Nanobody variants against bacilliredoxin SRU_1493

Target, bacilliredoxin SRU_1493: MPYPKQMVEPMRKELTQLGVEELRTPDEVDAAFDQAEDETMLLVINSVCGCAAGNARPAVAKAKDATDHHPDRYLTVFAGQDLEATERTREYLAGIPPSSPFFALFRDGQPVYVVERKHIEGRNADVIARDLVEAFEAYCGDEEPPADAPSRPDPSSSGEGLPSTFQSIT

Starting nanobody, numbered sequentially along the chain: EVQLVESGGGLVQPGGSLTLSCAASGFTVSSYVMAWYRQAPGKKRELVAAIFTTGIAGMMDSVKGRFTISRDNAKNSVYLQMNSLRAEDTAVYYCARKDDEDGRVISWGQGTLVTVSS

In silico complex, binder last:
């Protein structure tokens, strides 16, 4: 049930124009994970849905602009479009219920931080970007991640890393 | 009770225009991807145009520049404006409701016939 290529091309370009590498086949997915040792990777599961358009894809741009700590690679698969690549990607996310849009940060080929559709709906792009930046700061450096580094957004205090009086800045 | 009721089909000359309407009930059109499909004799049903929940529209290449999909949230309706019609546009046209997340068709209309003939 994929949409015609030309209908979804702008949605792909929103990510690829940011330098996100698009994986369209299971072989491309496997190749990316075969090279995952000693690397960090952000995987974006793209979607045609309104919350991908308004929240998830814009959040990638905002996160990339907001920090010097980046995953070594940014990758994406398109749910509902590249069906086999998406299915293969989800095999690397075993134990996590499928959803889209979706983010997973991998460290050495293992998922360490995820943002599921339920963490994206109802949250604006700035909040989601802050979640991603916090995850990048915790997991994408040379240092060992803090022992208390989160594996998911905190739905009640996502984006808090500053004193309450300081939170009004953002 | 979800219903999609298409109207506006008919016989038209090549180069002519038609407006197809899809009146929806039982759900809100802006909460779904709404689409027009068509099925020509002996062919598979194919997606012609879609309007995403964002309001952004897309069309297949062969109708780009000739067809326009639009949505009227107040009337809970979707439209297909078809201009510069060609014989190859002859088909039964179906309104469809699609899931916003995975693009699966959830509901079909009954269809309206468009015939483009001299």
């Amino acid at each position: 049930m994929p949409y015609p290529k030309q209908m979804v091309e702008p949605m792909r370009k929103e990510l690829t124009q940011l330098g996100v590498e698009e994986l369209r086949t299971p072989d491309e997915v496997d190749a990316a994970f075969d090279q995952a040792e000693d690397e960090t990777m952000l995987l974006v599961i793209n979607s045609v849905c309104g919350c991908a358009a308004g929240n998830a894809r814009p959040a990638v741009a905002k996160a990339k602009d907001a920090t010097d700590h980046h995953p070594d690679r940014y990758l994406t698969v398109f749910a509902g479009q590249d069906l086999e690549a998406t299915e293969r990607t989800r095999e690397y996310l075993a134990g996590i219920p499928p959803s889209s849009p979706f983010f997973a940060l991998f460290r050495d080929g293992q998922p360490v931080y995820v943002v599921e559709r339920k963490h994206i709906e109802g949250r604006n792009a700035d909040v989601i970007a802050r979640d991603l930046v916090e995850a990048f700061e915790a997991y994408c450096g040379d240092e060992e991640p803090p022992a208390d580094a989160p594996s998911r957004p905190d739905p009640s205090s996502s984006g808090e890393g500053l004193p309450s009086t300081f939170q009004s800045i953002t | 009770e979800v219903q999609l009721v298409e109207s506006g089909g008919g016989l038209v000359q090549p180069g002519g225009s038609l407006t197809l309407s899809c009146a929806a009930s039982g759900f809100t059109v802006s909460s779904y991807v709404m689409a027009w499909y068509r099925q020509a004799p002996g062919k598979k049903r194919e997606l012609v145009a879609a309007i995403f929940t964002t309001g952004i529209a897309g069309m297949m290449d062969s109708v780009k520049g000739r067809f326009t999909i639009s949505r009227d949230n107040a009337k809970n309706s979707v439209y297909l404006q078809m201009n510069s019609l060609r014989a190859e546009d002859t088909a039964v046209y179906y309104c469809a409701r699609k899931d916003d997340e995975d693009g699966r068709v959830i509901s079909w209309g009954q269809g309206t016939l468009v015939t483009v003939s001299s």

All structures and binding outcomes described here were computed predictions, not measurements.

Step 1. The binder mutations T54->V, G58->L and E101->A were predicted to impair binding severely, and the starting design remained the current lead. Binder E101, in CDR3, had formed a salt bridge with target R117 and hydrogen bonds with target S100, while its backbone bonded to target S47. In CDR2, T54 had only grazed target G50 and A53, and G58 had grazed target M7. The variant could not be placed reliably on the target. Loss of the glutamate's charge and hydrogen bonding was a plausible cause, although the other mutations may have contributed.

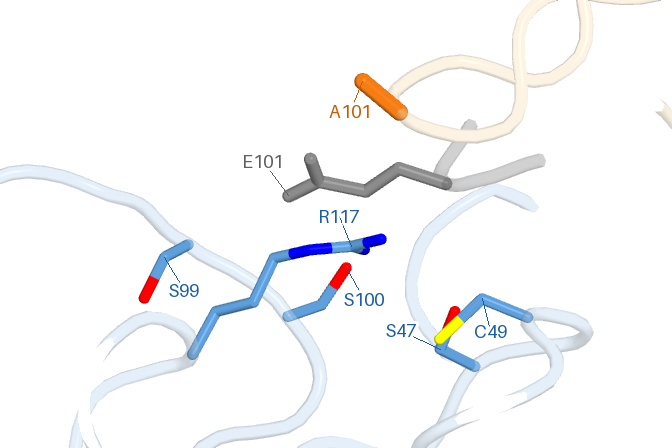
E101->A, laid onto the earlier design's pose near target S47, S100 and R117, with the old side chain gray, the new one orange and target residues blue. Here and below, any dashes link polar atoms that lie close in one sampled model; some don't hold up in repeat predictions, and the text doesn't count them.

Step 2. A variant carrying F52->R, T53->H and R104->E scored far below the current lead and was dropped. Binder F52 had rested against target Y3, M11 and V48, and binder T53 had hydrogen-bonded to the backbone of target G50. Binder R104 had no lasting partner. No dependable model of the new complex emerged, but a charged arginine probably suited the largely nonpolar patch poorly, and histidine may not have reproduced the short reach of the threonine hydroxyl.

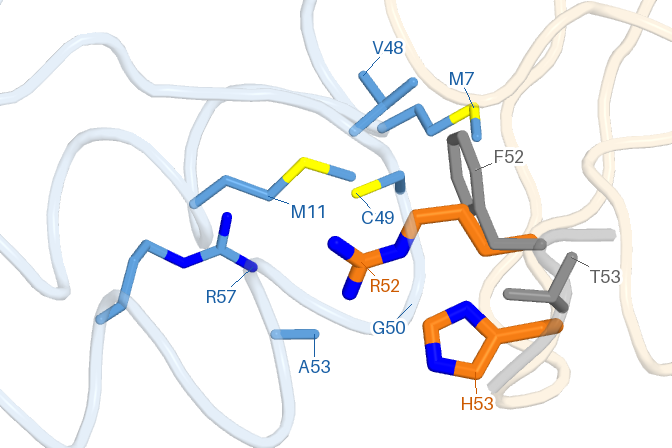
F52->R and T53->H, with target M7, M11, V48, C49 and G50.

Step 3. With T53->V, G58->S and V105->A, predicted binding was much weaker, so none was kept. Valine resembles threonine in shape but lacks a hydroxyl, so its side chain could not have maintained the bond from binder T53 to the backbone of target G50. Binder G58 had lain at the edge of target M7, and V105 had made no steady contact. The variant's position was uncertain, leaving the missing hydroxyl as only one possible explanation.

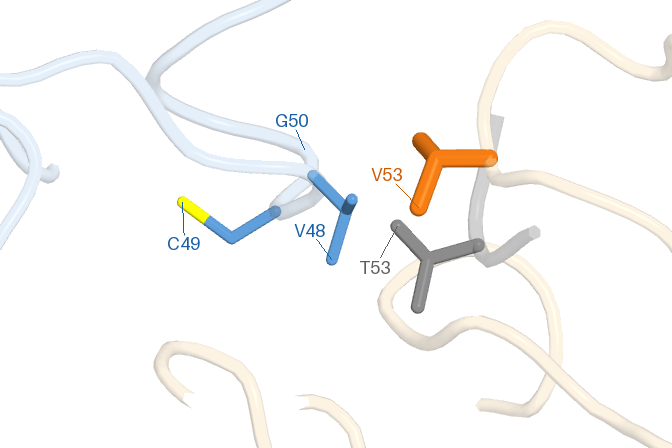
T53->V, beside target V48, C49 and G50.

Step 4. Together, G58->L, K98->R and G103->D were predicted to impair binding greatly, and the current lead stood. Binder K98 had packed against target Y3, which binder G103 also brushed, while G58 had lightly touched target M7. The variant had no well-defined binding mode. Glycine fits tight spaces and permits unusual backbone turns, so either glycine replacement could have disturbed a loop, and the broader arginine could have crowded the tyrosine.

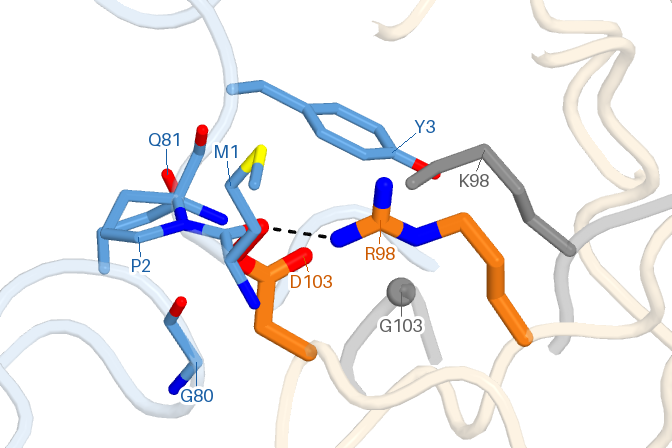
G103->D and K98->R, with target M1, P2, Y3, G80 and Q81.

Step 5. The pair A57->T and D99->S scored below the current lead and was set aside. Neither original binder residue had a persistent contact with the target, and the new complex could not be modelled with confidence. The contacts did not explain this result.

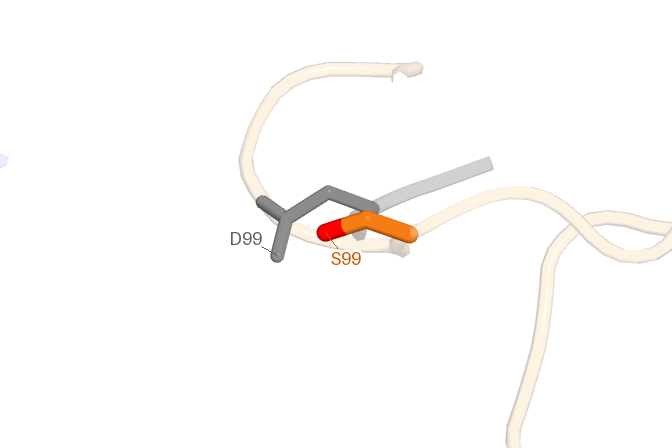
D99->S, with no target residue close enough to be drawn.

Step 6. The mutations K98->N and D102->E were predicted to improve binding, and this variant became the current lead. At binder position 98, packing against target Y3 gave way to a hydrogen bond with the same residue. Binder D102 had lacked a steady partner, whereas E102 lay against target A79 and formed a salt bridge with target R90. Glutamate is one methylene longer than aspartate, which probably brought its charge within reach of the arginine. The gain came despite the loss of a hydrogen bond from binder D100 to the backbone of target G50.

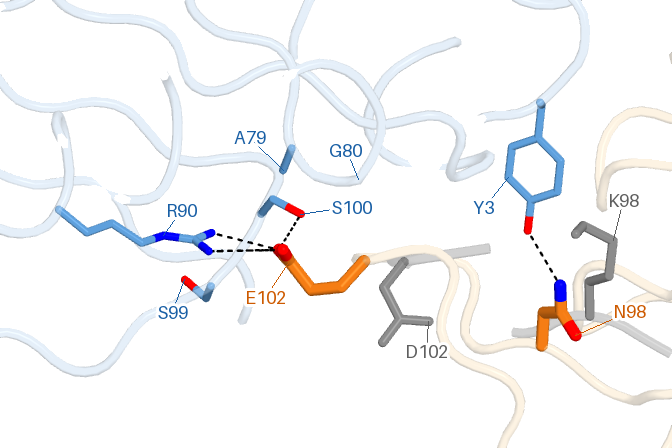
D102->E and K98->N, with target Y3, A79, G80 and R90.

Step 7. The single reversal E102->D gave weaker predicted binding, so glutamate stayed. Binder D102 made a backbone hydrogen bond with target M1 but lost the contacts with target A79 and R90. Binder E101 gained contacts with target A79 and S100, while binder L47 and N98 lost their interactions with target Y3, and binder D100 lost its backbone bond to target C49. Because the charge was unchanged, this comparison suggested that side-chain length mattered at position 102.

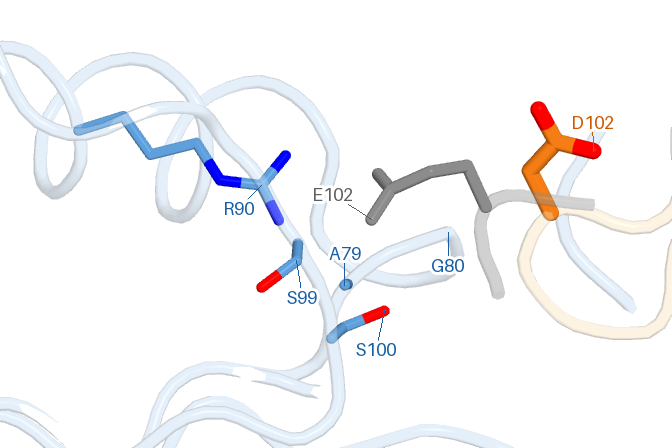
E102->D, near target A79, G80, R90 and S100.

Step 8. On its own, N98->F scored far below the current lead and was rejected. Binder N98 had hydrogen-bonded to target Y3, which a phenylalanine side chain cannot do, and the variant found no reliable placement. Since lysine had occupied this position without that bond, the bulk and rigidity of the ring were perhaps the larger problem.

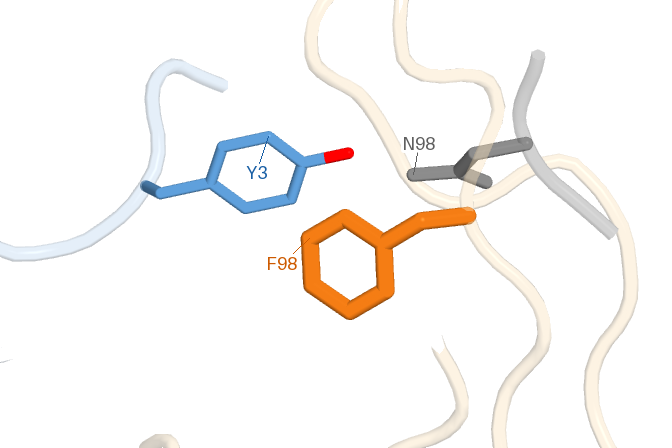
N98->F, beside target Y3.

Step 9. Predicted binding was stronger with A57->T alone, and the mutation entered the current lead. Binder A57 had just brushed target M7, and T57 had no steady target contact, so the interface offered no direct explanation. The result cast suspicion on D99->S in step 5, although the surrounding sequence had changed since then.

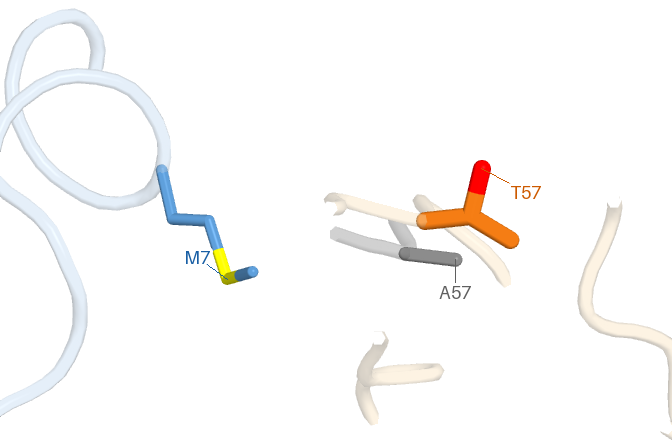
A57->T, near target M7.

Step 10. Combining D99->S with E102->D was predicted to impair binding sharply, and neither was carried forward. Binder E102 had packed against target A79 and G80 and paired with target R90, whereas the shorter D102 merely grazed G80. This agreed with step 7. Binder position 99 had no stable target contact before or after, so any contribution from it was presumably indirect, perhaps through the shape of CDR3.

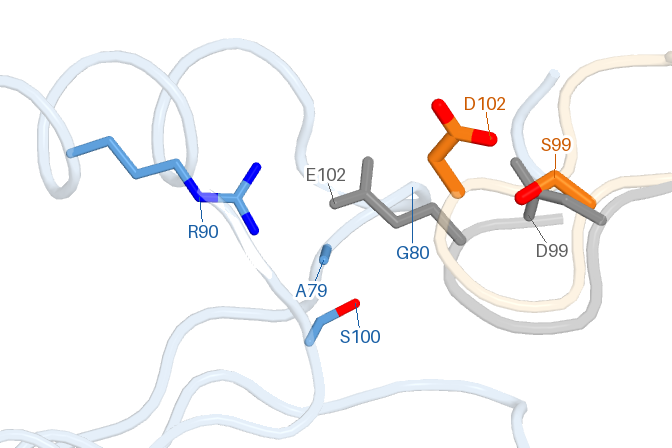
E102->D and D99->S, with target A79, G80, R90 and S100.

Step 11. The variant with A50->L and G58->I scored below the current lead, which was retained. Both larger side chains turned marginal contacts into packing, binder L50 against target Y3 and M7, and binder I58 against M7. Binder M60 also reached target P4, and the backbone of binder E102 bonded to target Q81. However, binder L47 lost target M7, and binder F52 lost target Y3 and M11. The added bulk appeared to displace existing packing as it made its own.

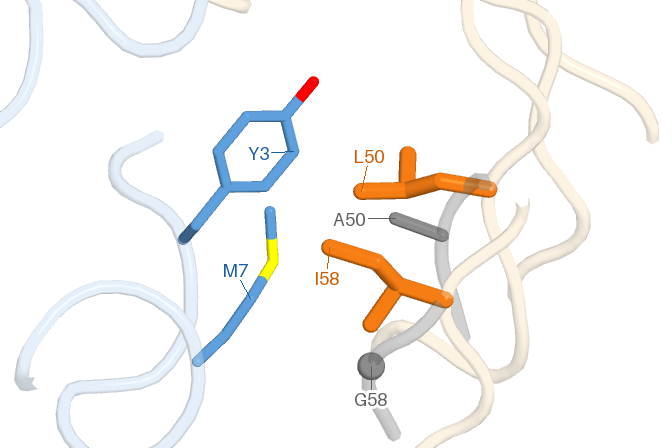
A50->L and G58->I, with target Y3 and M7.

Step 12. The combination F52->L, N98->K and I106->L was predicted to improve binding and gave the new current lead. The nanobody shifted on the target. Binder L52 kept the contact with target V48 and met M7 in place of Y3 and M11, while the restored binder K98 packed against target Y3 instead of hydrogen-bonding to it. Position 106 remained without a steady contact. Binder A50 gained packing with target Y3, binder M60 with target P4, and the backbone of binder D100 bonded to target S47. In exchange, binder L47 left target P4 and M7, and binder T53 lost its bond to target G50. The smaller leucine may have allowed a better overall fit, but no mutation could be credited individually.

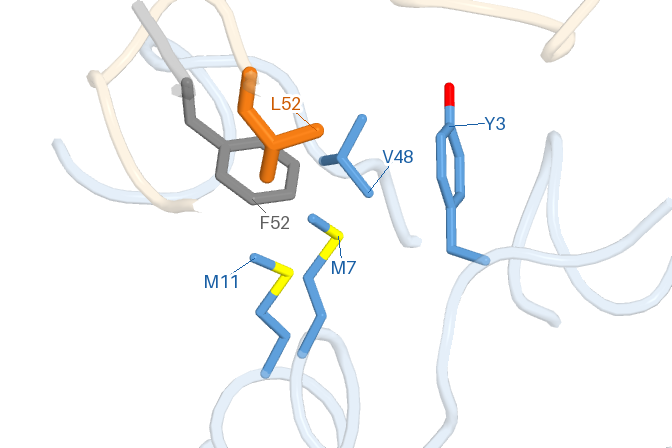
F52->L, among target Y3, M7, M11 and V48.

Step 13. After V33->R and G103->L, predicted binding was far weaker, and both were discarded. Binder V33, in CDR1, had rested on target Y3, and binder G103 had lightly touched target Y3 and G80. No trustworthy arrangement was obtained for the variant. Both replacements were much larger, and one was charged, so crowding around the tyrosine was a reasonable inference.

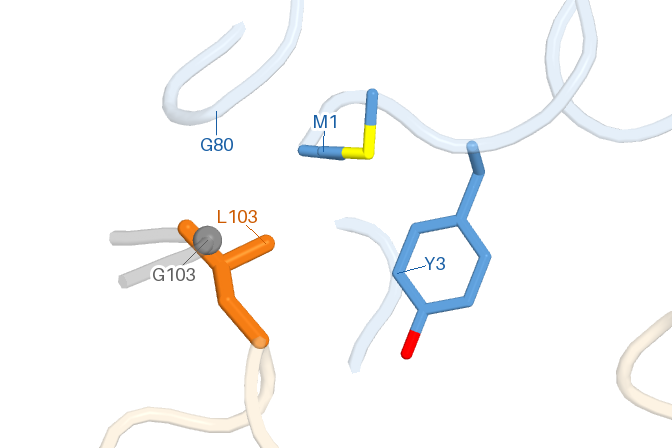
G103->L, near target M1, Y3 and G80.

Step 14. Introducing V33->N and G58->F produced a variant that scored far below the current lead and was not kept. Binder N33 replaced packing against target Y3 with a hydrogen bond, and binder F58 pressed on target P4 and M7, which glycine had scarcely reached. Binder Y37 and L47 gained contacts with target M1 and P4, respectively, but binder M60 lost P4 and binder D100 lost its backbone bond to target S47. The polar bond may have been a poor substitute for valine's packing, or the ring may have unsettled its neighbours.

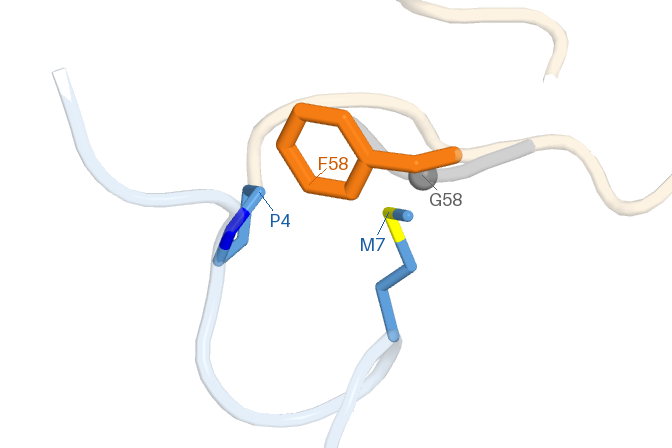
G58->F, beside target P4 and M7.

Step 15. The reversal T57->A left predicted binding essentially unchanged, and the current lead kept threonine. Either residue made only glancing contact with target M7, and new packing between binder Y37 and target M1 brought no evident benefit. The advantage of threonine in step 9 therefore seemed to depend on the surrounding sequence or pose.

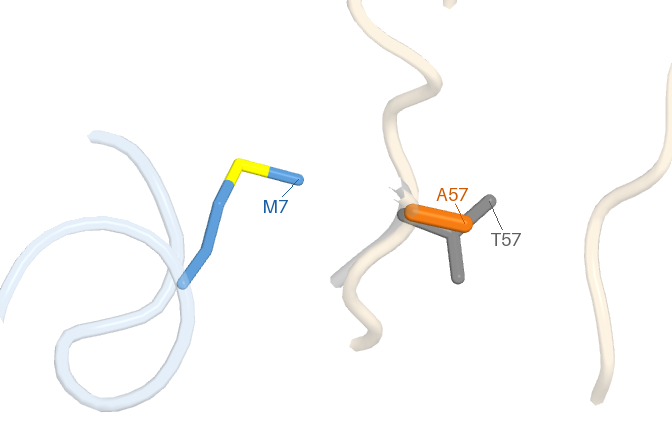
T57->A, near target M7.

Step 16. The mutations E101->Y and E102->H were predicted to impair binding heavily, so both glutamates were retained. Binder E101 had lain against target R117, with its backbone bonded to target S100, whereas Y101 packed against target P98 and S99. Binder H102 only skimmed target G80, L83 and R90, without the salt bridge to R90. Removing negative charge beside these arginines probably cost more than the aromatic packing returned.

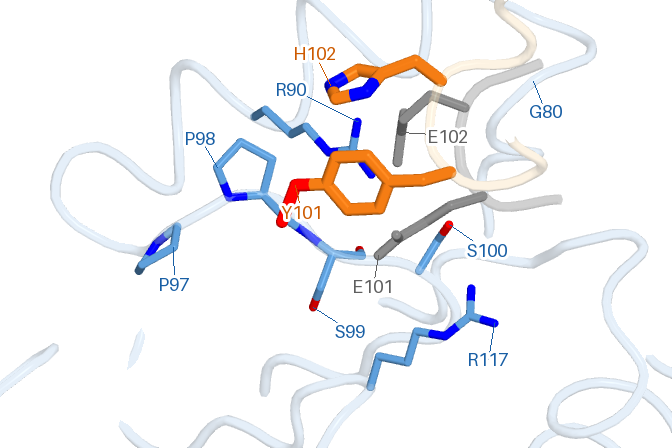
E101->Y and E102->H, with target G80, R90, P98, S99, S100 and R117.

Step 17. With L52->F, T57->Y and E102->L, the design scored far below the current lead and was dropped. Binder L52 had contacted target M7 and V48, binder T57 had grazed M7, and binder E102 had paired with target R90. The new complex was too uncertain to interpret. Leucine could not have kept the salt bridge, a likely liability, though the added rings may also have fitted poorly.

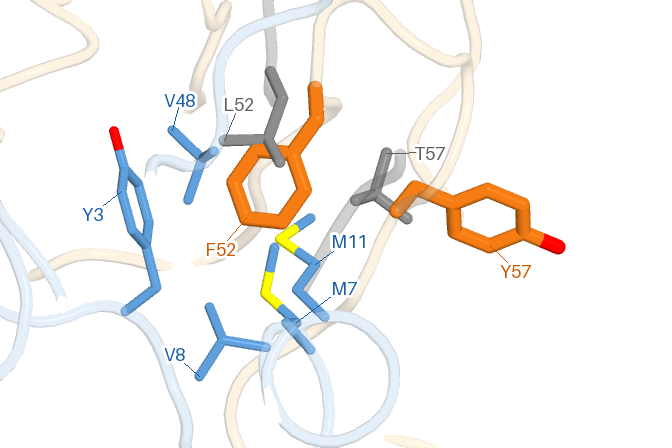
L52->F and T57->Y, with target Y3, M7, V8, M11 and V48.

The best design in the series was that of step 12, which differed from the start by F52->L, A57->T, D102->E and I106->L, position 98 having returned to lysine. It scored far above the starting design, and its interface was predicted with confidence.

Final sequence: EVQLVESGGGLVQPGGSLTLSCAASGFTVSSYVMAWYRQAPGKKRELVAAILTTGITGMMDSVKGRFTISRDNAKNSVYLQMNSLRAEDTAVYYCARKDDEEGRVLSWGQGTLVTVSS

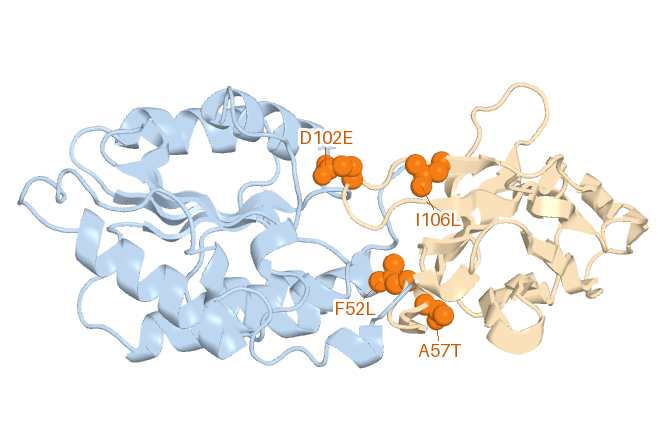
The whole final complex, with the target pale blue, the binder pale orange and the side chains that differ from the start as orange spheres.

Against this target, the predictions favored an acidic CDR3. In the final model, binder D100 formed a salt bridge with target R117 and packed against target C49, binder E101 lay against R117, and their backbones bonded to target S47 and S100, respectively. The clearest preference was for glutamate at binder position 102, which reached target R90 where aspartate did not. Every variant that replaced E101 or E102 scored lower.

The predictions also favored modest nonpolar side chains around the target's N-terminal segment. Binder V33, L47 and A50 gathered around target Y3 together with K98, while binder L52 covered target M7 and V48. Framework residues took part as well, with binder L47 on target M1, binder M60 on target P4 and binder K64 hydrogen-bonded to target Q6. Position 98 accommodated lysine or asparagine, but phenylalanine was strongly disfavored. Polar or charged replacements for binder V33, arginine at 52, and replacements for G58, D99 or G103 also appeared only in lower-scoring variants, though always alongside other mutations. Overall, the models favored acidic side chains long enough to reach the target's arginines, and compact packing without added bulk around target Y3 and M7.